Nanobody replacements against a DUF413 domain-containing protein

Let's begin with the surface the binder covered. Our target was a DUF413 domain-containing protein from Colwelliaceae, and the patch in question took in the end of one helix, the loop after it, a methionine on another loop, and one face of a second helix.

The target sequence was: MDTTIRIGSRMFLGDITFSHGISRSGYFNKRESLDLEMYGLTLEGLYSGVLSPTNEEEQLFVDQVMVDEPSNVYAVKLWKKYLEAIQKSKRRHGFMASESKSSAPAPALAEVEMDDF

The starting nanobody, 125 residues long, was: QVQLVESGGGLVQAGGSLRLACIASGRTSSIFRTAWFRQAPGKEREFVAAIIGITGSTYYGESVKGRFTISRDNAKNTVYLQMNRLKPEDTAVYFCAAVFANPGPLDEPSGYDFWGQGTQVTVSS

Structure prediction before any mutation:
């Protein structure tokens, strides 16, 4: 892909519940899997706040990834799809011993908490 | 409005262990990121550890890596800090901090909107 988002320092393996990796998880097409493997560490760092954006495309990702609105930015859509896939994967594998089932998604996701009454 | 309440502080011998808890209450929504900071007398507030809500990813300050573990119990809206092999230099007031949106810097106080009152940890030599 032609992007100014930095390539990660190593292959992004995804969440621990993806026991056979991102490409064999069943949640992503071939393009999405390759893009996550190549850029996912950078996207994770930008999302977590560990990395600061270094260019306009990375800044746009940071500006929009936390907004609870649809985005036209591919990297934002990809990362939000990845976060949704984590939630689906955790449900499919049940409650993993090291994690509790969360009632809430990340603030930028469309998933709804049940505590708004 | 969210309130963060820390507990579990106290006096402990060097080499000992202590577990802090940060309980979120009030109108809680998806917490994006929860962190522990600490402040010793005469020093600036120092990043200790952080955990990301959805991913569960954890991050640690260099001075505590390998000794402290941050974890989360989403059913109780509680984040824990397990502190092992405590040293006198770990003596500080420990603060819980949280942010719901707009991922500012992970290891800076400016990256967090809500703060607890703090709990004292004192490690005797």

I numbered residues sequentially along each chain, without an antibody scheme. Every structure and every rise or fall in binding came from computation, and none was checked by measurement.

At the start, the binder's I52, Y59 and L106 gathered around target S48, G49 and V50. Binder R33 hydrogen-bonded to the backbone of S48, and binder S57 to target E44. Binder F32 lay against target Y47 and M66, with P103 also on M66, while binder I54 reached target L83 and K90. Each round made replacements in the running best, which at first was this design.

Round 1. The predicted binding call for T28K with S30I was no change. Neither of these CDR1 positions had a steady contact beforehand. The long lysine only grazed target D115, and the isoleucine found no lasting partner, although the pose moved. A glancing approach between opposite charges apparently offered little, and the starting design stayed.

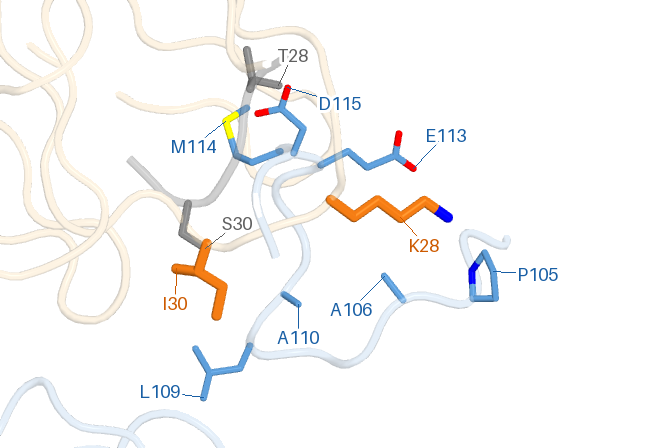
T28K and S30I are shown near target E113, M114 and D115, with old side chains in gray, new ones in orange and target residues in blue. Throughout, dashed lines are the polar contacts of just the one model drawn; only those that persist from model to model count as bonds in the text.

Round 2. If I had to sum up the prediction for S30A in a word, it'd be worse. The model could no longer place the binder with confidence. Alanine removed a hydroxyl from CDR1, but that serine had no steady hold on the target, so the contacts didn't explain the result. Serine was kept.

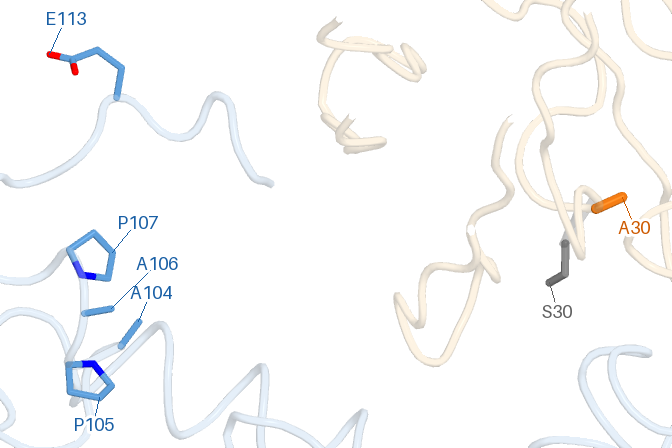
S30A is shown with target A104 through P107 and E113.

Round 3. The binder carrying F100Y and L106P was predicted to fall far short of the running best, and it had no reliable pose. In CDR3, F100 had only brushed target M66, whereas L106 had packed against S48 and G49 and shared a backbone hydrogen bond with G49. Proline lacks an amide hydrogen and constrains the backbone, so it may have spoiled that pairing. The added hydroxyl of tyrosine could also have mattered, and both were dropped.

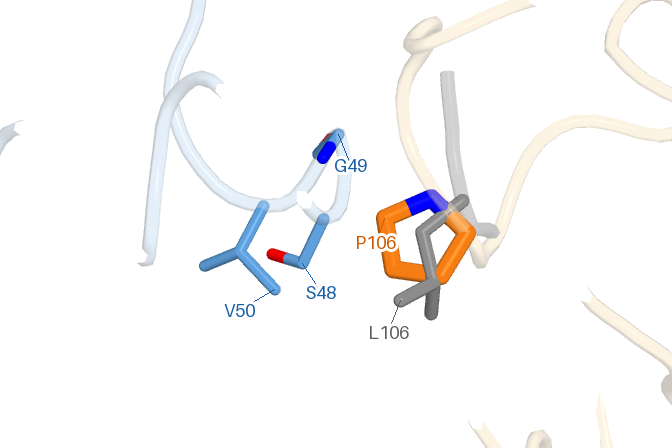
L106P is shown by target S48, G49 and V50, with the variant overlaid on the earlier pose.

Round 4. From what the model said, L106I likely enhanced binding. This CDR3 residue kept its backbone bond to target G49, while the pose adjusted and its packing moved from S48 and G49 to G49 and V50. Isoleucine branches closer to the backbone than leucine does, which perhaps suited the valine's nonpolar surface without disturbing the bond. This became the running best.

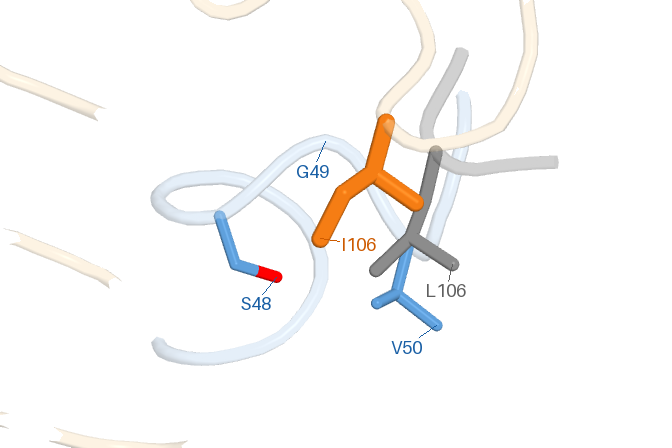
L106I is shown beside target S48, G49 and V50.

Round 5. The F32L variant's affinity was estimated to be far lower than that of the running best. The CDR1 phenylalanine had rested on target Y47 and M66, and with leucine no dependable pose emerged. An aromatic ring offers a broad face to both tyrosine and methionine, which a smaller, branched side chain probably couldn't match. F32 stayed.

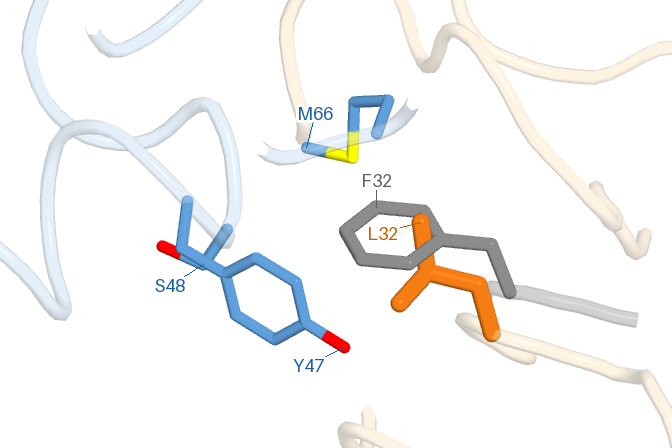
F32L is shown with target Y47, S48 and M66.

Round 6. P103L rendered the binder much less potent in the prediction, leaving its placement uncertain. The proline in CDR3 had packed against target M66. Leucine is also nonpolar, but it is larger and frees the backbone, so the loop in this particular design may have lost a useful shape. It was not kept.

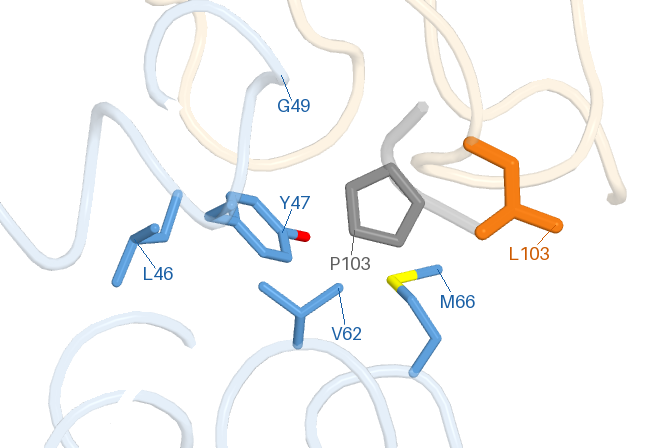
P103L is shown near target L46, Y47, V62 and M66.

Round 7. The computed call for T58I with P103L was a large loss. Binder T58, in CDR2, had no steady contact, and the proline that met target M66 was again gone. No trustworthy pose resulted. Since P103L alone had fared similarly, I could say only that isoleucine at 58 hadn't rescued it, and the running best stood.

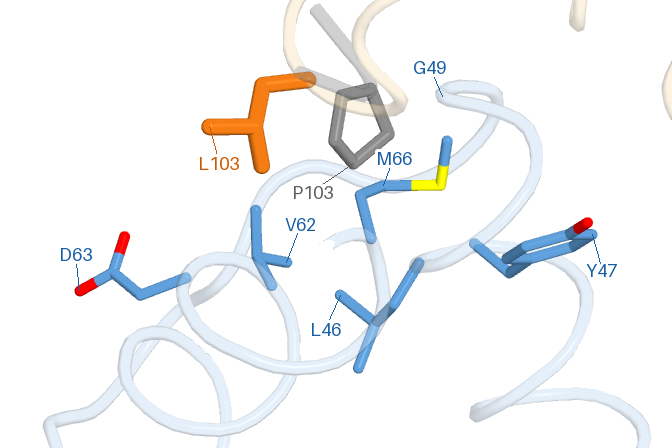
P103L is shown near target Y47, V62, D63 and M66, with the variant overlaid on the earlier pose.

Round 8. My one word for the predicted effect of G53S would be better. Neither glycine nor serine at this CDR2 position steadily touched the target, but over in CDR3, A101 now packed against target M66. Serine restricts the backbone more than glycine, so it may have steadied the loops, an indirect effect at most. G53S joined L106I in the running best.

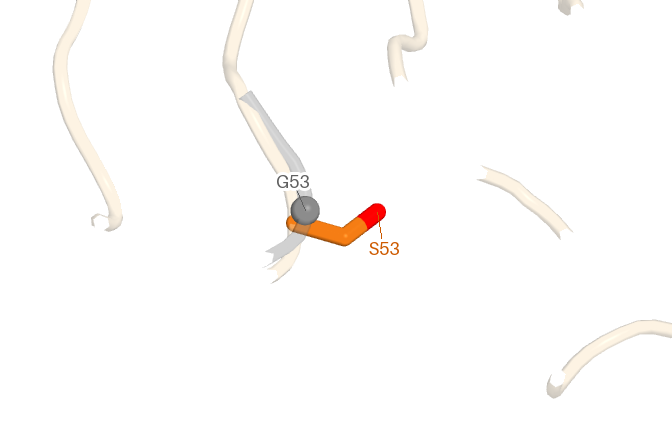
G53S is shown with no target residue near enough to draw.

Round 9. The binder carrying T58L and P103L outperformed the running best in modelled binding. Neither leucine made a steady contact, so position 103 gave up target M66. The pose shifted, and binder I54 lost its backbone bond to target K90, but binder N102 gained hydrogen bonds to the backbones of target L46 and Y47. Releasing the proline may have let its neighbor reach them. Unlike rounds 6 and 7, this design had both S53 and L58, so I couldn't credit any one replacement. Both leucines were carried forward.

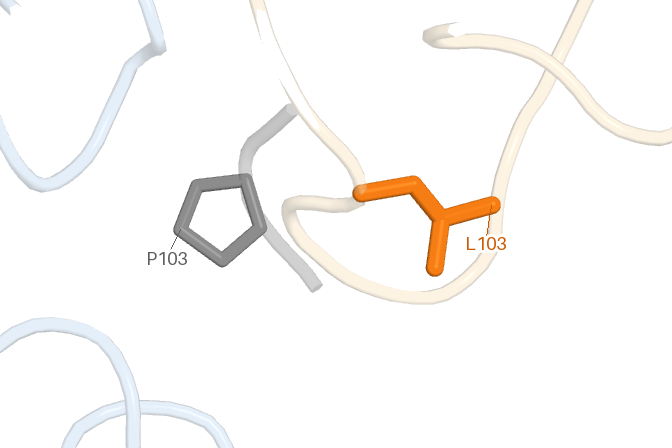
P103L is shown with the old binder overlaid on the new pose and no target residue within drawing range.

Round 10. According to the model, F32L likely diminished binding in this newer background. Leucine still touched target Y47 and M66, but the pose moved. Binder T55 lost its packing on target I86, and N102 lost both backbone bonds, while I54 regained K90 and L103 met target V62 and M66. Reaching the same partners seemed no substitute for the aromatic ring, and F32 remained.

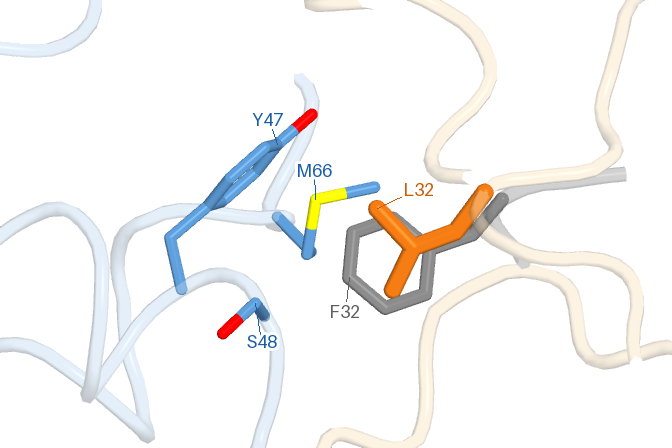
F32L is shown alongside target Y47, S48 and M66.

Round 11. The Y59N variant's estimated affinity was much lower than that of the running best. This CDR2 tyrosine had covered target S48 and V50, and with asparagine the model found no convincing arrangement. A short polar amide presumably couldn't supply the ring's reach or its nonpolar face. Tyrosine was retained.

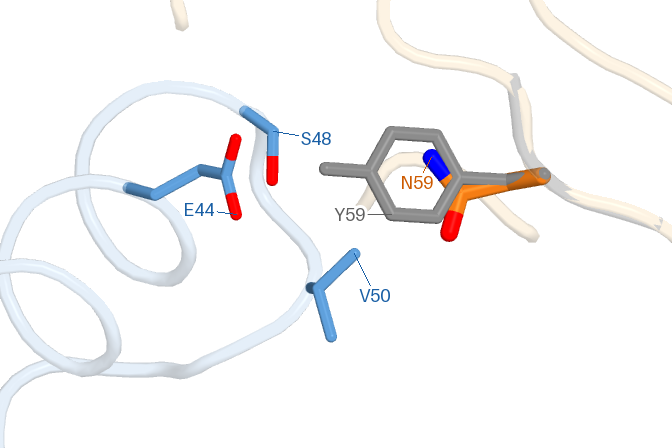
Y59N is shown by target E44, S48 and V50, with the variant overlaid on the earlier pose.

Round 12. S30D with Y112W left the binder about equally potent in the prediction. Neither the CDR1 site nor the CDR3 site had a steady contact before or after. As the pose shifted, binder N102 lost its two bonds, I54 recovered target K90, and L103 packed against target V62 and M66. That trade may have evened out, which suggested the N102 bonds were replaceable. The running best was unchanged.

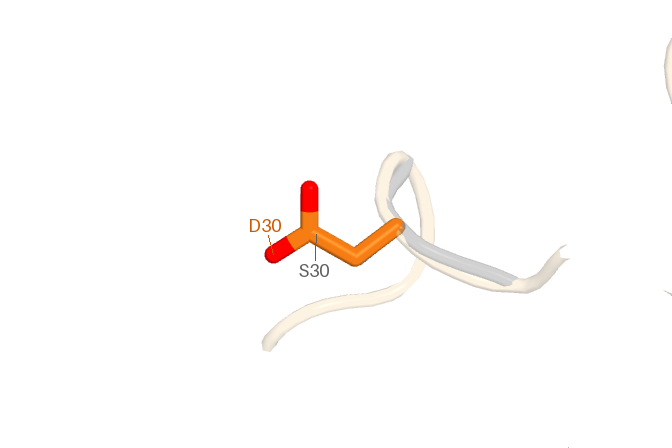
S30D is shown with the old binder overlaid on the new pose and no target residue close enough to include.

Round 13. For T55D, the predicted call was a heavy loss, with no pose the model trusted. The CDR2 threonine had packed against target I86 and used its backbone to bond with K90. You might expect aspartate to suit a nearby lysine, but it removed a methyl group and put a charge beside isoleucine, which probably cost more. T55 stayed.

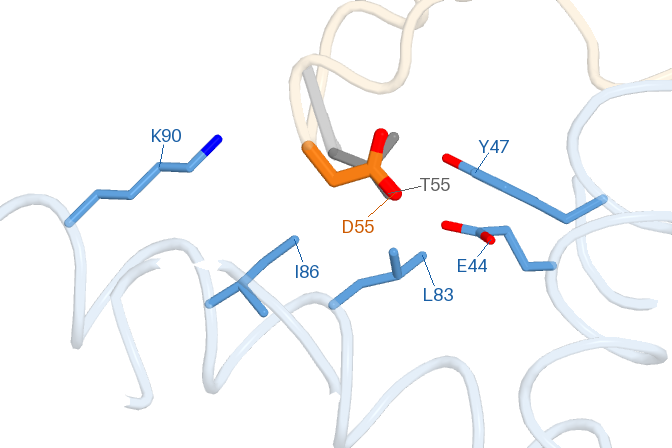
T55D is shown near target L83, I86 and K90, with the variant overlaid on the earlier pose.

Round 14. In a word, the forecast for I52F was worse, and by a wide margin. The CDR2 isoleucine had sat against target S48, and with phenylalanine the binder could not be positioned reliably. Other binder residues already crowded that small serine, so I inferred that a rigid ring lacked room. Isoleucine was kept.

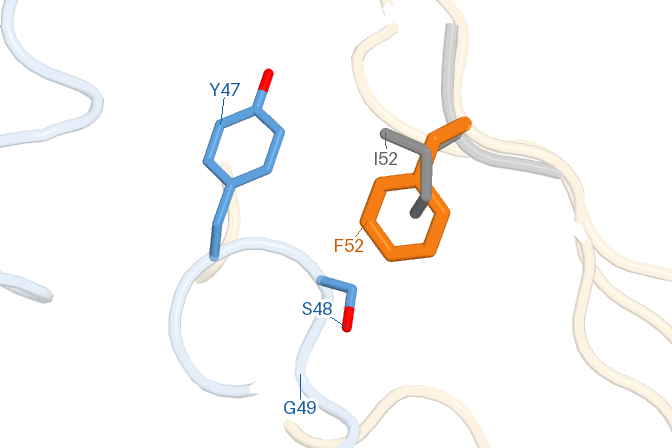
I52F is shown by target Y47, S48 and G49, with the variant overlaid on the earlier pose.

Round 15. The binder carrying F32L and R33H was expected to underperform the running best severely, and its pose was unresolved. In CDR1, F32 had covered target Y47 and M66, and R33 had bonded to the backbone of S48. Histidine is shorter than arginine and may not have reached. F32L alone had done less predicted harm in round 10, so R33H likely added to the damage. Neither was kept.

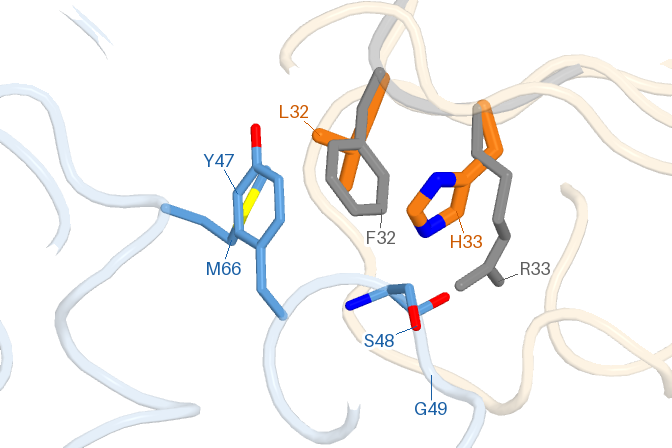
F32L and R33H are shown near target Y47, S48, G49 and M66, with the variant overlaid on the earlier pose.

The best design overall came from round 9 and carried G53S, T58L, P103L and L106I. It had a confidently modelled interface and was predicted to bind far better than the start.

Its sequence was: QVQLVESGGGLVQAGGSLRLACIASGRTSSIFRTAWFRQAPGKEREFVAAIISITGSLYYGESVKGRFTISRDNAKNTVYLQMNRLKPEDTAVYFCAAVFANLGPIDEPSGYDFWGQGTQVTVSS

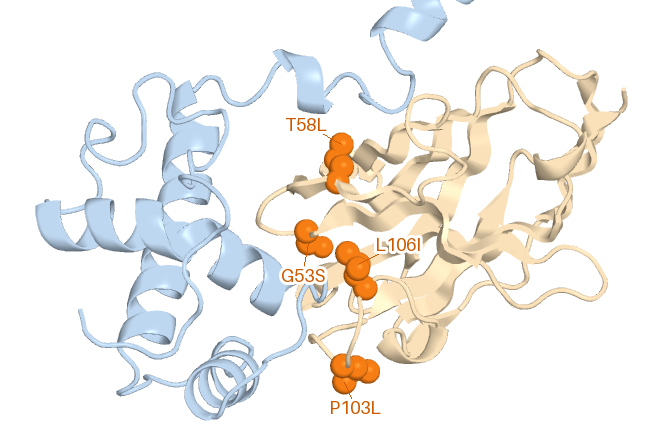
The whole final complex is shown with the target in pale blue, the binder in pale orange and side chains that differ from the start as orange spheres.

So what did this target want? Around its Y47 to V50 stretch and M66, the predictions favored aromatic rings at binder positions 32 and 59, a compact hydrophobe at 52, and isoleucine at 106 with its backbone bond intact. Long-reaching R33 and polar N102 bonded to the target's backbone, S57 met target E44, and A101 touched M66. On the second helix, the favored design set nonpolar I54 against target L83 and Q87, and uncharged T55 against I86 and K90. Serine at 53 seemed to help indirectly, while leucine at 103 was favored only alongside S53 and L58.

The predictions argued against shrinking either aromatic, putting a bulky ring at 52, an acid at 55 or alanine at 30. Less certainly, since each was tried with another replacement, they disfavored proline at 106 and histidine at 33.